# An antibody Fv against a DUF1904 protein

The binder covers a mostly helical surface, along with an adjoining loop, on a DUF1904 domain-containing protein from Fictibacillus arsenicus. The patch mixes charged, polar and hydrophobic side chains.

Target sequence: MPFIRFTGFNRETLEIFAPSLIEKIATIANIQKDTIKLELHKTEPLTQSPPSIEILIFPRDQQTFDSLSSLIYEILSKYGYTNVHIFFQLLSPLLYYKNGVSIDESIYFKKFNS

Starting Fv: VH: QVQLQQSDAELVKPGASVKISCKASGYTFTVFWMHWAKQKPEQGLEWIGYIDPLDDETKYNEKFKGKATLTADKSSSTAYMQLNSLTSEDSAVYFCKRFVKDHWGQGTTLTVSS VL: DIQMTQSPASLSVSVGETVTITCRASENVGEGLAWYQQKQGKSPQLLVYAASNLADGVPSRFSGSGSGTQYSLKINSLQSEDFGSYYCQHYLGGPHTFGGGTRLEIK

Co-folded model of the target and the binder:
Amino acid sequence: MPFIRFTGFNRETLEIFAPSLIEKIATIANIQKDTIKLELHKTEPLTQSPPSIEILIFPRDQQTFDSLSSLIYEILSKYGYTNVHIFFQLLSPLLYYKNGVSIDESIYFKKFNS
Amino acid sequence: QVQLQQSDAELVKPGASVKISCKASGYTFTVFWMHWAKQKPEQGLEWIGYIDPLDDETKYNEKFKGKATLTADKSSSTAYMQLNSLTSEDSAVYFCKRFVKDHWGQGTTLTVSS
Amino acid sequence: DIQMTQSPASLSVSVGETVTITCRASENVGEGLAWYQQKQGKSPQLLVYAASNLADGVPSRFSGSGSGTQYSLKINSLQSEDFGSYYCQHYLGGPHTFGGGTRLEIK
Repeated sequence: MPFIRFTGFNRETLEIFAPSLIEKIATIANIQKDTIKLELHKTEPLTQSPPSIEILIFPRDQQTFDSLSSLIYEILSKYGYTNVHIFFQLLSPLLYYKNGVSIDESIYFKKFNS
Repeated sequence: QVQLQQSDAELVKPGASVKISCKASGYTFTVFWMHWAKQKPEQGLEWIGYIDPLDDETKYNEKFKGKATLTADKSSSTAYMQLNSLTSEDSAVYFCKRFVKDHWGQGTTLTVSS
Repeated sequence: DIQMTQSPASLSVSVGETVTITCRASENVGEGLAWYQQKQGKSPQLLVYAASNLADGVPSRFSGSGSGTQYSLKINSLQSEDFGSYYCQHYLGGPHTFGGGTRLEIK
């Protein structure tokens, strides 16, 4: 399910590392690769701002978020992005709808609490 | 907790090859790069290269191309460095490390002596 | 490749003094610079990453600064446990080149 939104990044550079990033995120988060949505957001910053990555994701334990952040930083530093801010926006499965139907909360908690 | 356990010290003759191991535990081995460094007595650190255990992609310091070969075994969570055509200049302590988060192996001393 | 020039090569100082170690890159490495401490017979340990961020558990008497091509590690009120070797390293792309090191010795 995660949406991963890049602000302040170069499209060509993102396209180079995206396949490796998707594979590693899928492994750490224990999800299928085709559920991961990478997006480039074009903005005009009004103040000096670092490149940033906003990750919309269902709840996970802290170790998963720490591993995701470390992984992303490792890849990004290779391509010159050494001052990147990463933050997570937690979504509720009960408030996430596909074709008008929400995700079943009991299935979600069983998958990530066992 | 993250641990990088390296193989024991080696005493070898000039012209031989050696394979140094680095067994990782406490994290997802396949998603993080493994780096290698060399330190001769009374000299500084030299970066040798890294391997991405996910797809076996490697990058080497030009100085070590042809000297070092980096491999990884996903099933045992172990990274390897093979050093070929050994000379006395290869006598050093060799470290494995993760780049993100500061985790180093304990070092493997290689002595090349006739 | 990016060359890292570290100075001084060695320094003899007393407990309580303030020390500054410098590192110059041959090219702009931005904030892609780290500092390590190494005690004799031990693996290096990270002090500073991204030029100025202290690693977990590092005392506040250590500070990193700089950007572009000029970087410094400062140690205020030197303690007896601070003696050893110090290395800078750039990590912007590759190779991840180390500086030549600074040996910090008790006077």

Structures and binding changes alike are a model's predictions for each variant, not measurements. Residues are numbered sequentially along each chain, without an antibody numbering scheme. Each step makes a substitution in the working design, the best one so far, and is compared with it.

## CDR-L3 beside target S77 and K78

The first step is light-chain G93D, at a glycine that only grazes target S77 and K78. Predicted binding is reduced, and the starting Fv remains the working design. The variant cannot be placed reliably on the target, so its contacts are unknown. An aspartate near a lysine looks attractive, but this loop may need the small size or backbone freedom of glycine.

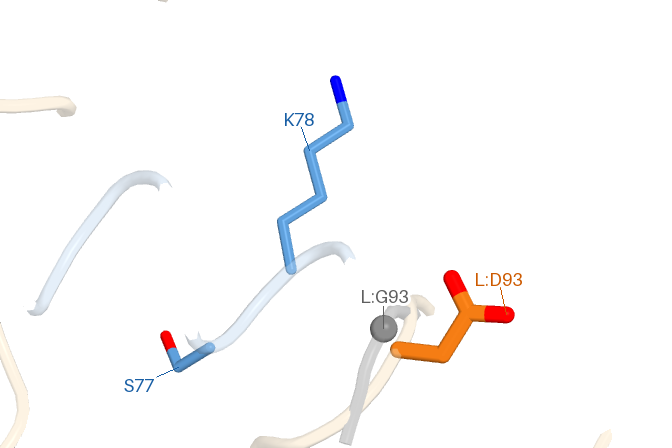
Light-chain G93D laid onto the earlier pose, with the old residue in gray, the new side chain in orange and target S77 and K78 in blue. These views use one predicted model apiece and draw its polar contacts as dashes; some don't hold up in repeat predictions, and the text doesn't count them.

## The heavy chain around target K24

Heavy-chain D52W replaces a CDR-H2 aspartate that forms a salt bridge with target K24. The variant scores below the working design and is dropped. No dependable binding geometry emerges. Tryptophan cannot pair with the lysine's charge as a carboxylate does, and its bulk may also be hard to accommodate.

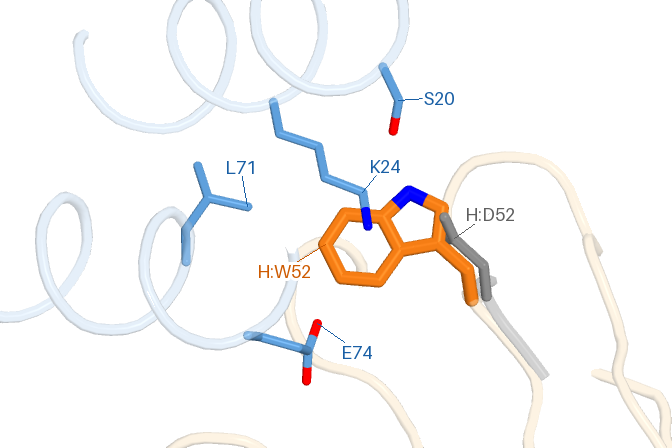
Heavy-chain D52W laid onto the earlier pose, with target S20, K24, L71 and E74.

In CDR-H1, heavy-chain T30Q lengthens a threonine that makes only marginal contact with target K24 and T27. The substitution reduces predicted binding and leaves the placement of the Fv uncertain. Such faint contacts do not explain the loss, though the branched threonine may help shape the loop.

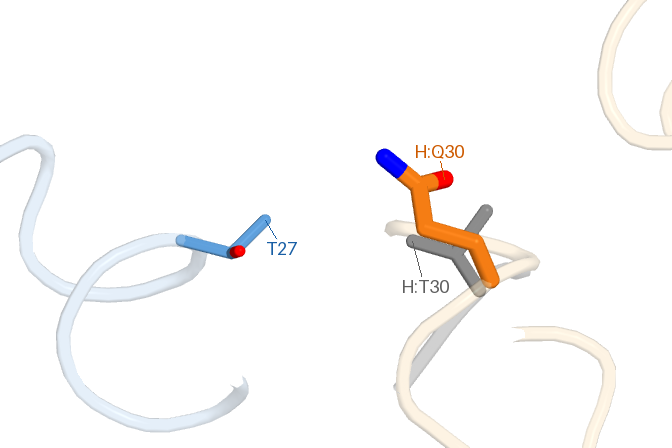
Heavy-chain T30Q beside target T27.

Next comes heavy-chain V31A. The valine lies against target K24, T27 and I28, and its backbone hydrogen-bonds to K24. Alanine scores below valine, so the working design is still the starting Fv. The modelled complex is too uncertain to read, but trimming valine to a methyl group probably removes useful nonpolar contact with the helix.

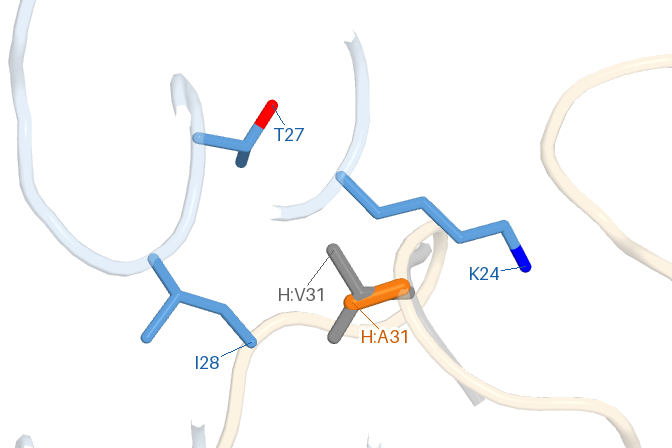
Heavy-chain V31A with target K24, T27 and I28.

## CDR-L3 at target Y73

Light-chain Y91F removes the hydroxyl from a tyrosine that hydrogen-bonds to target Y73 and rests against S77 and T82. Predicted binding is greatly improved, and this variant becomes the working design.

The phenylalanine sits against target Y73 and S77. Target T82 now meets light-chain E31, which presses against it and makes a backbone hydrogen bond, while heavy-chain V100 loses its contact with target E74. The site seems to suit a plain aromatic ring. A partly buried hydroxyl must repay the cost of leaving water, and this one may not, or it may keep CDR-L1 from settling onto the target loop.

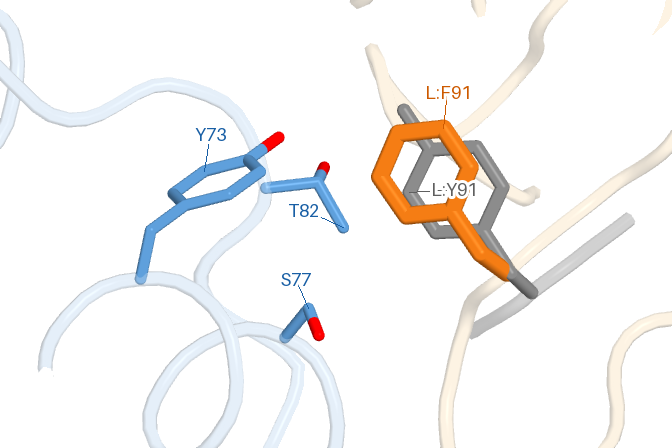
Light-chain Y91F with target Y73, S77 and T82.

## CDR-H1 and CDR-H2 across the helices

Heavy-chain L54V shortens a CDR-H2 leucine that lies along target E23 and K24. The variant scores far below the working design, and the prediction finds no trustworthy arrangement for it. Leucine probably reaches the nonpolar stems of these charged side chains, whereas valine branches closer to the backbone and may fall short.

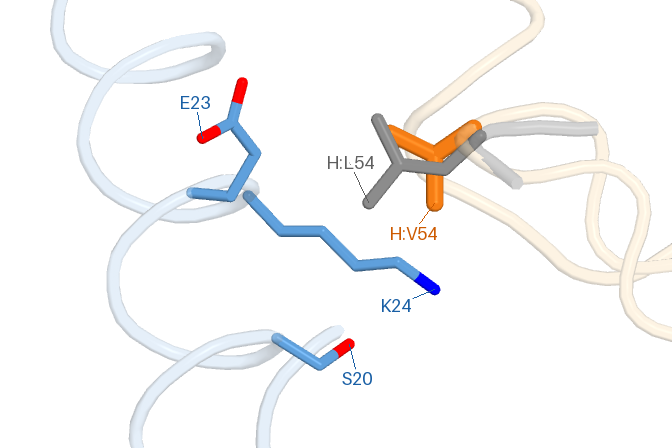
Heavy-chain L54V laid onto the earlier pose, with target S20, E23 and K24.

With heavy-chain D52Q, a neutral amide replaces the aspartate paired with target K24. Predicted binding is sharply reduced, and the new contacts cannot be assigned. Glutamine and tryptophan differ widely in shape and polarity, but both are uncharged and larger than aspartate. Together they suggest that this position needs a short acidic side chain.

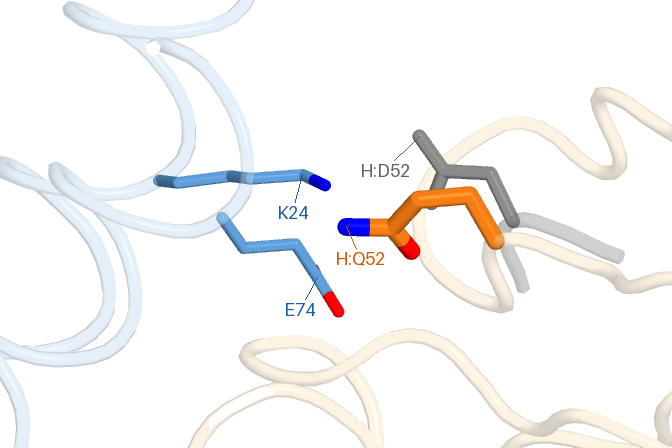
Heavy-chain D52Q laid onto the earlier pose, with target K24 and E74.

Heavy-chain V31N puts a polar side chain where valine meets target K24, T27 and I28. The result is a large reduction in predicted binding, with no well-defined complex. Asparagine and alanine both retain the backbone groups needed for the hydrogen bond to target K24, so the likelier shared deficit is the loss of valine's branched hydrophobic surface.

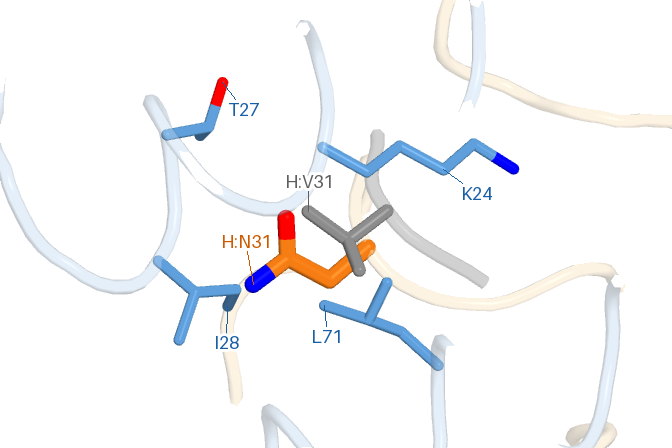
Heavy-chain V31N laid onto the earlier pose, with target K24, T27, I28 and L71.

One residue along, heavy-chain F32L replaces the ring that covers target S67, S70 and L71. Leucine scores far below phenylalanine, and light-chain Y91F remains the only substitution carried forward. The variant's position on the target is unresolved. Hydrophobicity alone appears insufficient here, perhaps because a broad, flat ring fits against the small serines better than leucine can.

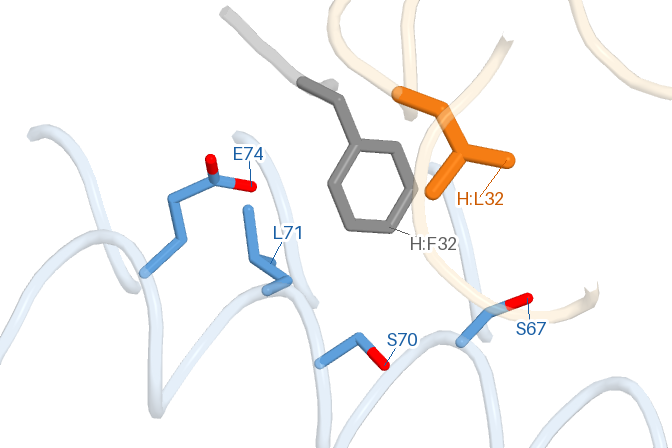
Heavy-chain F32L with target S67, S70, L71 and E74.

## CDR-L3 behind the contact surface

Light-chain P95R changes a proline that has no consistent contact with the target. Predicted binding is improved, and the working design now carries light-chain Y91F/P95R.

The arginine makes no lasting target contact either. Nearby, however, light-chain G93 shifts its backbone hydrogen bond from the backbone of target S77 to that of K78. Heavy-chain V31 also stops packing against target K24, though their hydrogen bond remains. The benefit is probably indirect: replacing a rigid proline may let CDR-L3 sit differently on the end of the helix. This step cannot separate the effect of losing proline from that of gaining arginine.

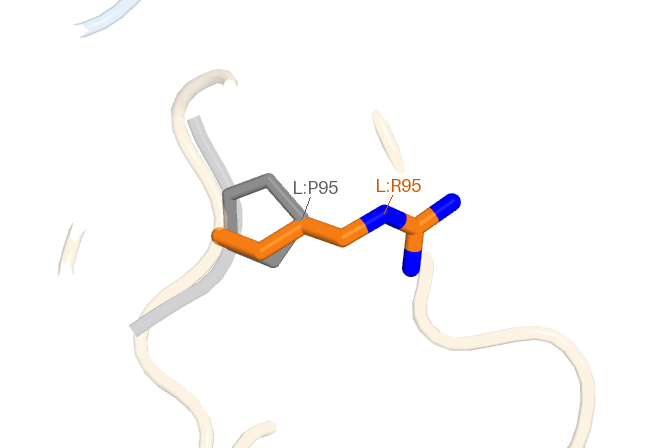
Light-chain P95R, with no target residue near enough to be drawn.

## CDR-L1 and the target loop at T82

Light-chain V29Q swaps a valine that only brushes target T82 for a longer, polar residue. It scores below the working design and is set aside.

Glutamine engages target T82 no more than valine does, and the differences lie elsewhere. Heavy-chain T28 gains contact with target T27, and light-chain G93 regains its backbone bond to target S77. Against that, heavy-chain V31 loses contact with target L71, and the hydrogen bonds from heavy-chain Y50 to target K78 and from light-chain E31 to target T82 disappear. Valine may support CDR-L1 from within, so that replacing it shifts how the whole Fv sits.

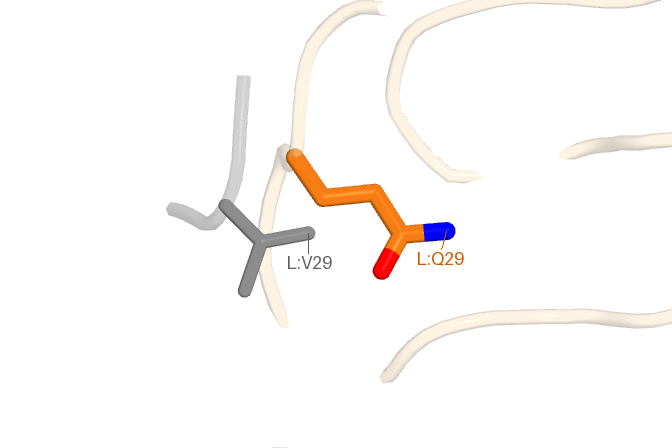
Light-chain V29Q, with no target residue within drawing range.

The next step is light-chain E31Y. The glutamate rests against target T82 and N83 and hydrogen-bonds to T82 through its backbone. Predicted binding is essentially unchanged, and the working design keeps glutamate. Tyrosine reproduces the same contacts, which suggests that the negative charge is dispensable here.

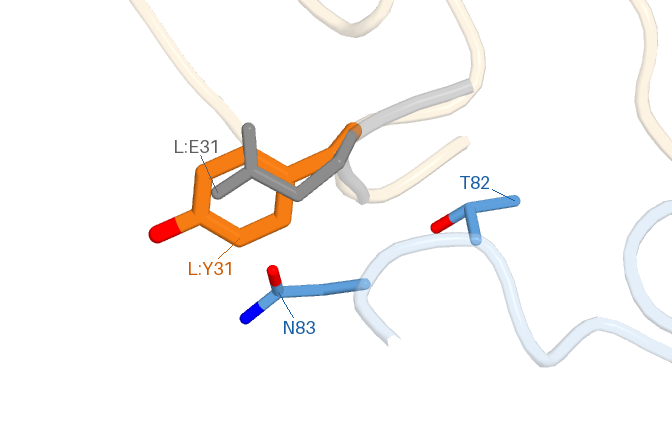
Light-chain E31Y with target T82 and N83.

Light-chain G32R adds a long, charged side chain at a glycine in glancing contact with target T82. Predicted binding is reduced.

The arginine lies against target Y73 and hydrogen-bonds to the backbone of T82, and heavy-chain T28 again reaches target T27. Yet light-chain E31 loses both its packing and its hydrogen bond with target T82, and heavy-chain Y50 loses its bond to target K78. The new contacts seem to displace more valuable ones, including the same hydrogen bonds lost with light-chain V29Q.

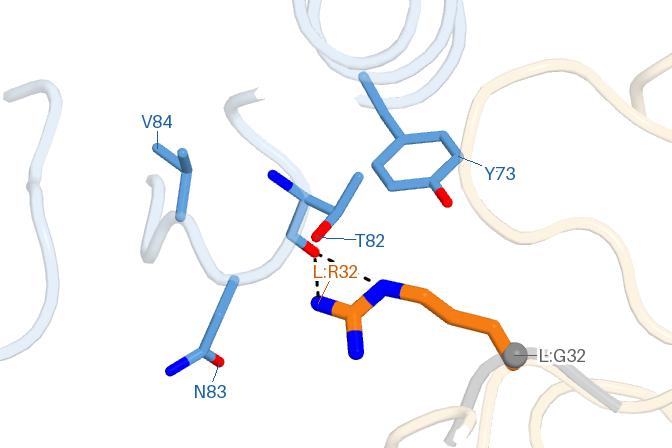
Light-chain G32R, with the earlier binder laid onto the new pose beside target Y73, T82, N83 and V84.

Light-chain G30R makes the same exchange at another glycine on the fringe of target T82. The variant scores about level with the working design and is not carried forward.

The backbone of light-chain R30 takes over the hydrogen bond to target T82, while light-chain E31 lets go of T82 and N83. Heavy-chain V31 again packs against target K24, and light-chain G93 recovers its backbone bond to target S77. Gains and losses appear to cancel, as though it matters little which CDR-L1 residue supplies the backbone bond.

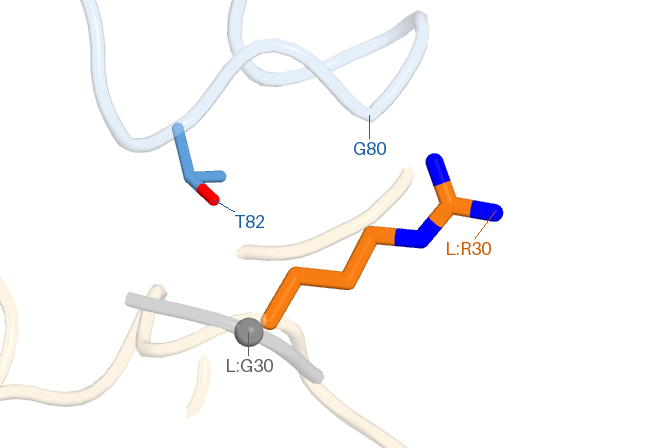
Light-chain G30R with target G80 and T82.

Light-chain E31F places phenylalanine where the glutamate contacts target T82 and N83 and makes its backbone bond to T82. Predicted binding is greatly reduced, and no credible docked arrangement remains. Ring size alone is an unlikely cause, since tyrosine is tolerated. The position may need a polar tip, which glutamate and tyrosine both have, but the contacts do not establish this.

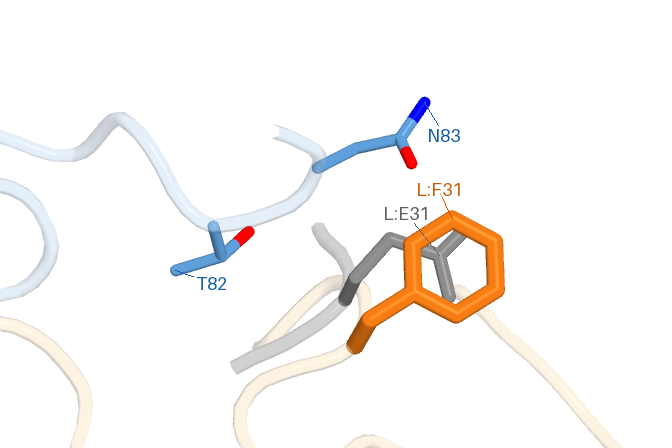
Light-chain E31F with target T82 and N83.

## The whole interface

The best design overall carries light-chain Y91F/P95R with the heavy chain unaltered. Its predicted binding is far above that of the starting Fv, and its interface is modelled with confidence.

Final Fv: VH: QVQLQQSDAELVKPGASVKISCKASGYTFTVFWMHWAKQKPEQGLEWIGYIDPLDDETKYNEKFKGKATLTADKSSSTAYMQLNSLTSEDSAVYFCKRFVKDHWGQGTTLTVSS VL: DIQMTQSPASLSVSVGETVTITCRASENVGEGLAWYQQKQGKSPQLLVYAASNLADGVPSRFSGSGSGTQYSLKINSLQSEDFGSYYCQHFLGGRHTFGGGTRLEIK

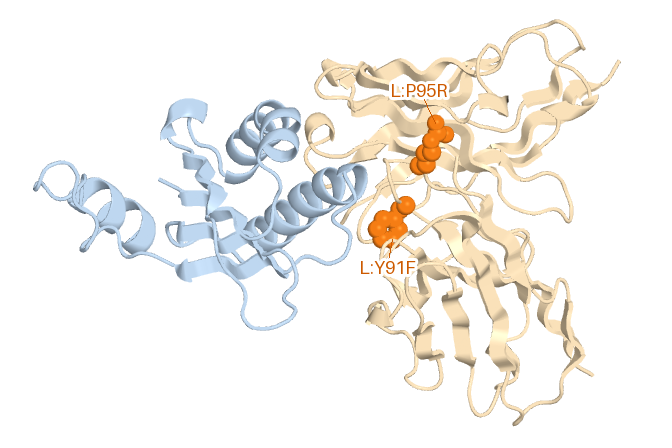
The final complex, with the target in pale blue, the binder in pale orange and the side chains of light-chain Y91F/P95R as orange spheres.

On the heavy chain, the predictions favor a branched hydrophobic residue at 31 against target T27, I28 and L71, and an aromatic ring at 32 over target S70 and L71. They also favor a short acid at 52 facing target K24, with the reach of leucine at 54 beside it. Heavy-chain W33, Y50 and E57 surround target K78, while heavy-chain F99 and V100 and light-chain Y49 contact target Y73, although no step tests these positions.

On the light chain, they favor phenylalanine over tyrosine at 91 against target Y73 and S77, and arginine over proline at 95. Valine at 29 and glycines at 32 and 93 are best kept, along with a CDR-L1 backbone hydrogen bond to target T82 and a polar-tipped side chain at 31. The changes to avoid, by these predictions, are shrinking the heavy chain's hydrophobic contacts or making them polar, removing the charge opposite target K24, and adding side chains whose new contacts come at the expense of established hydrogen bonds.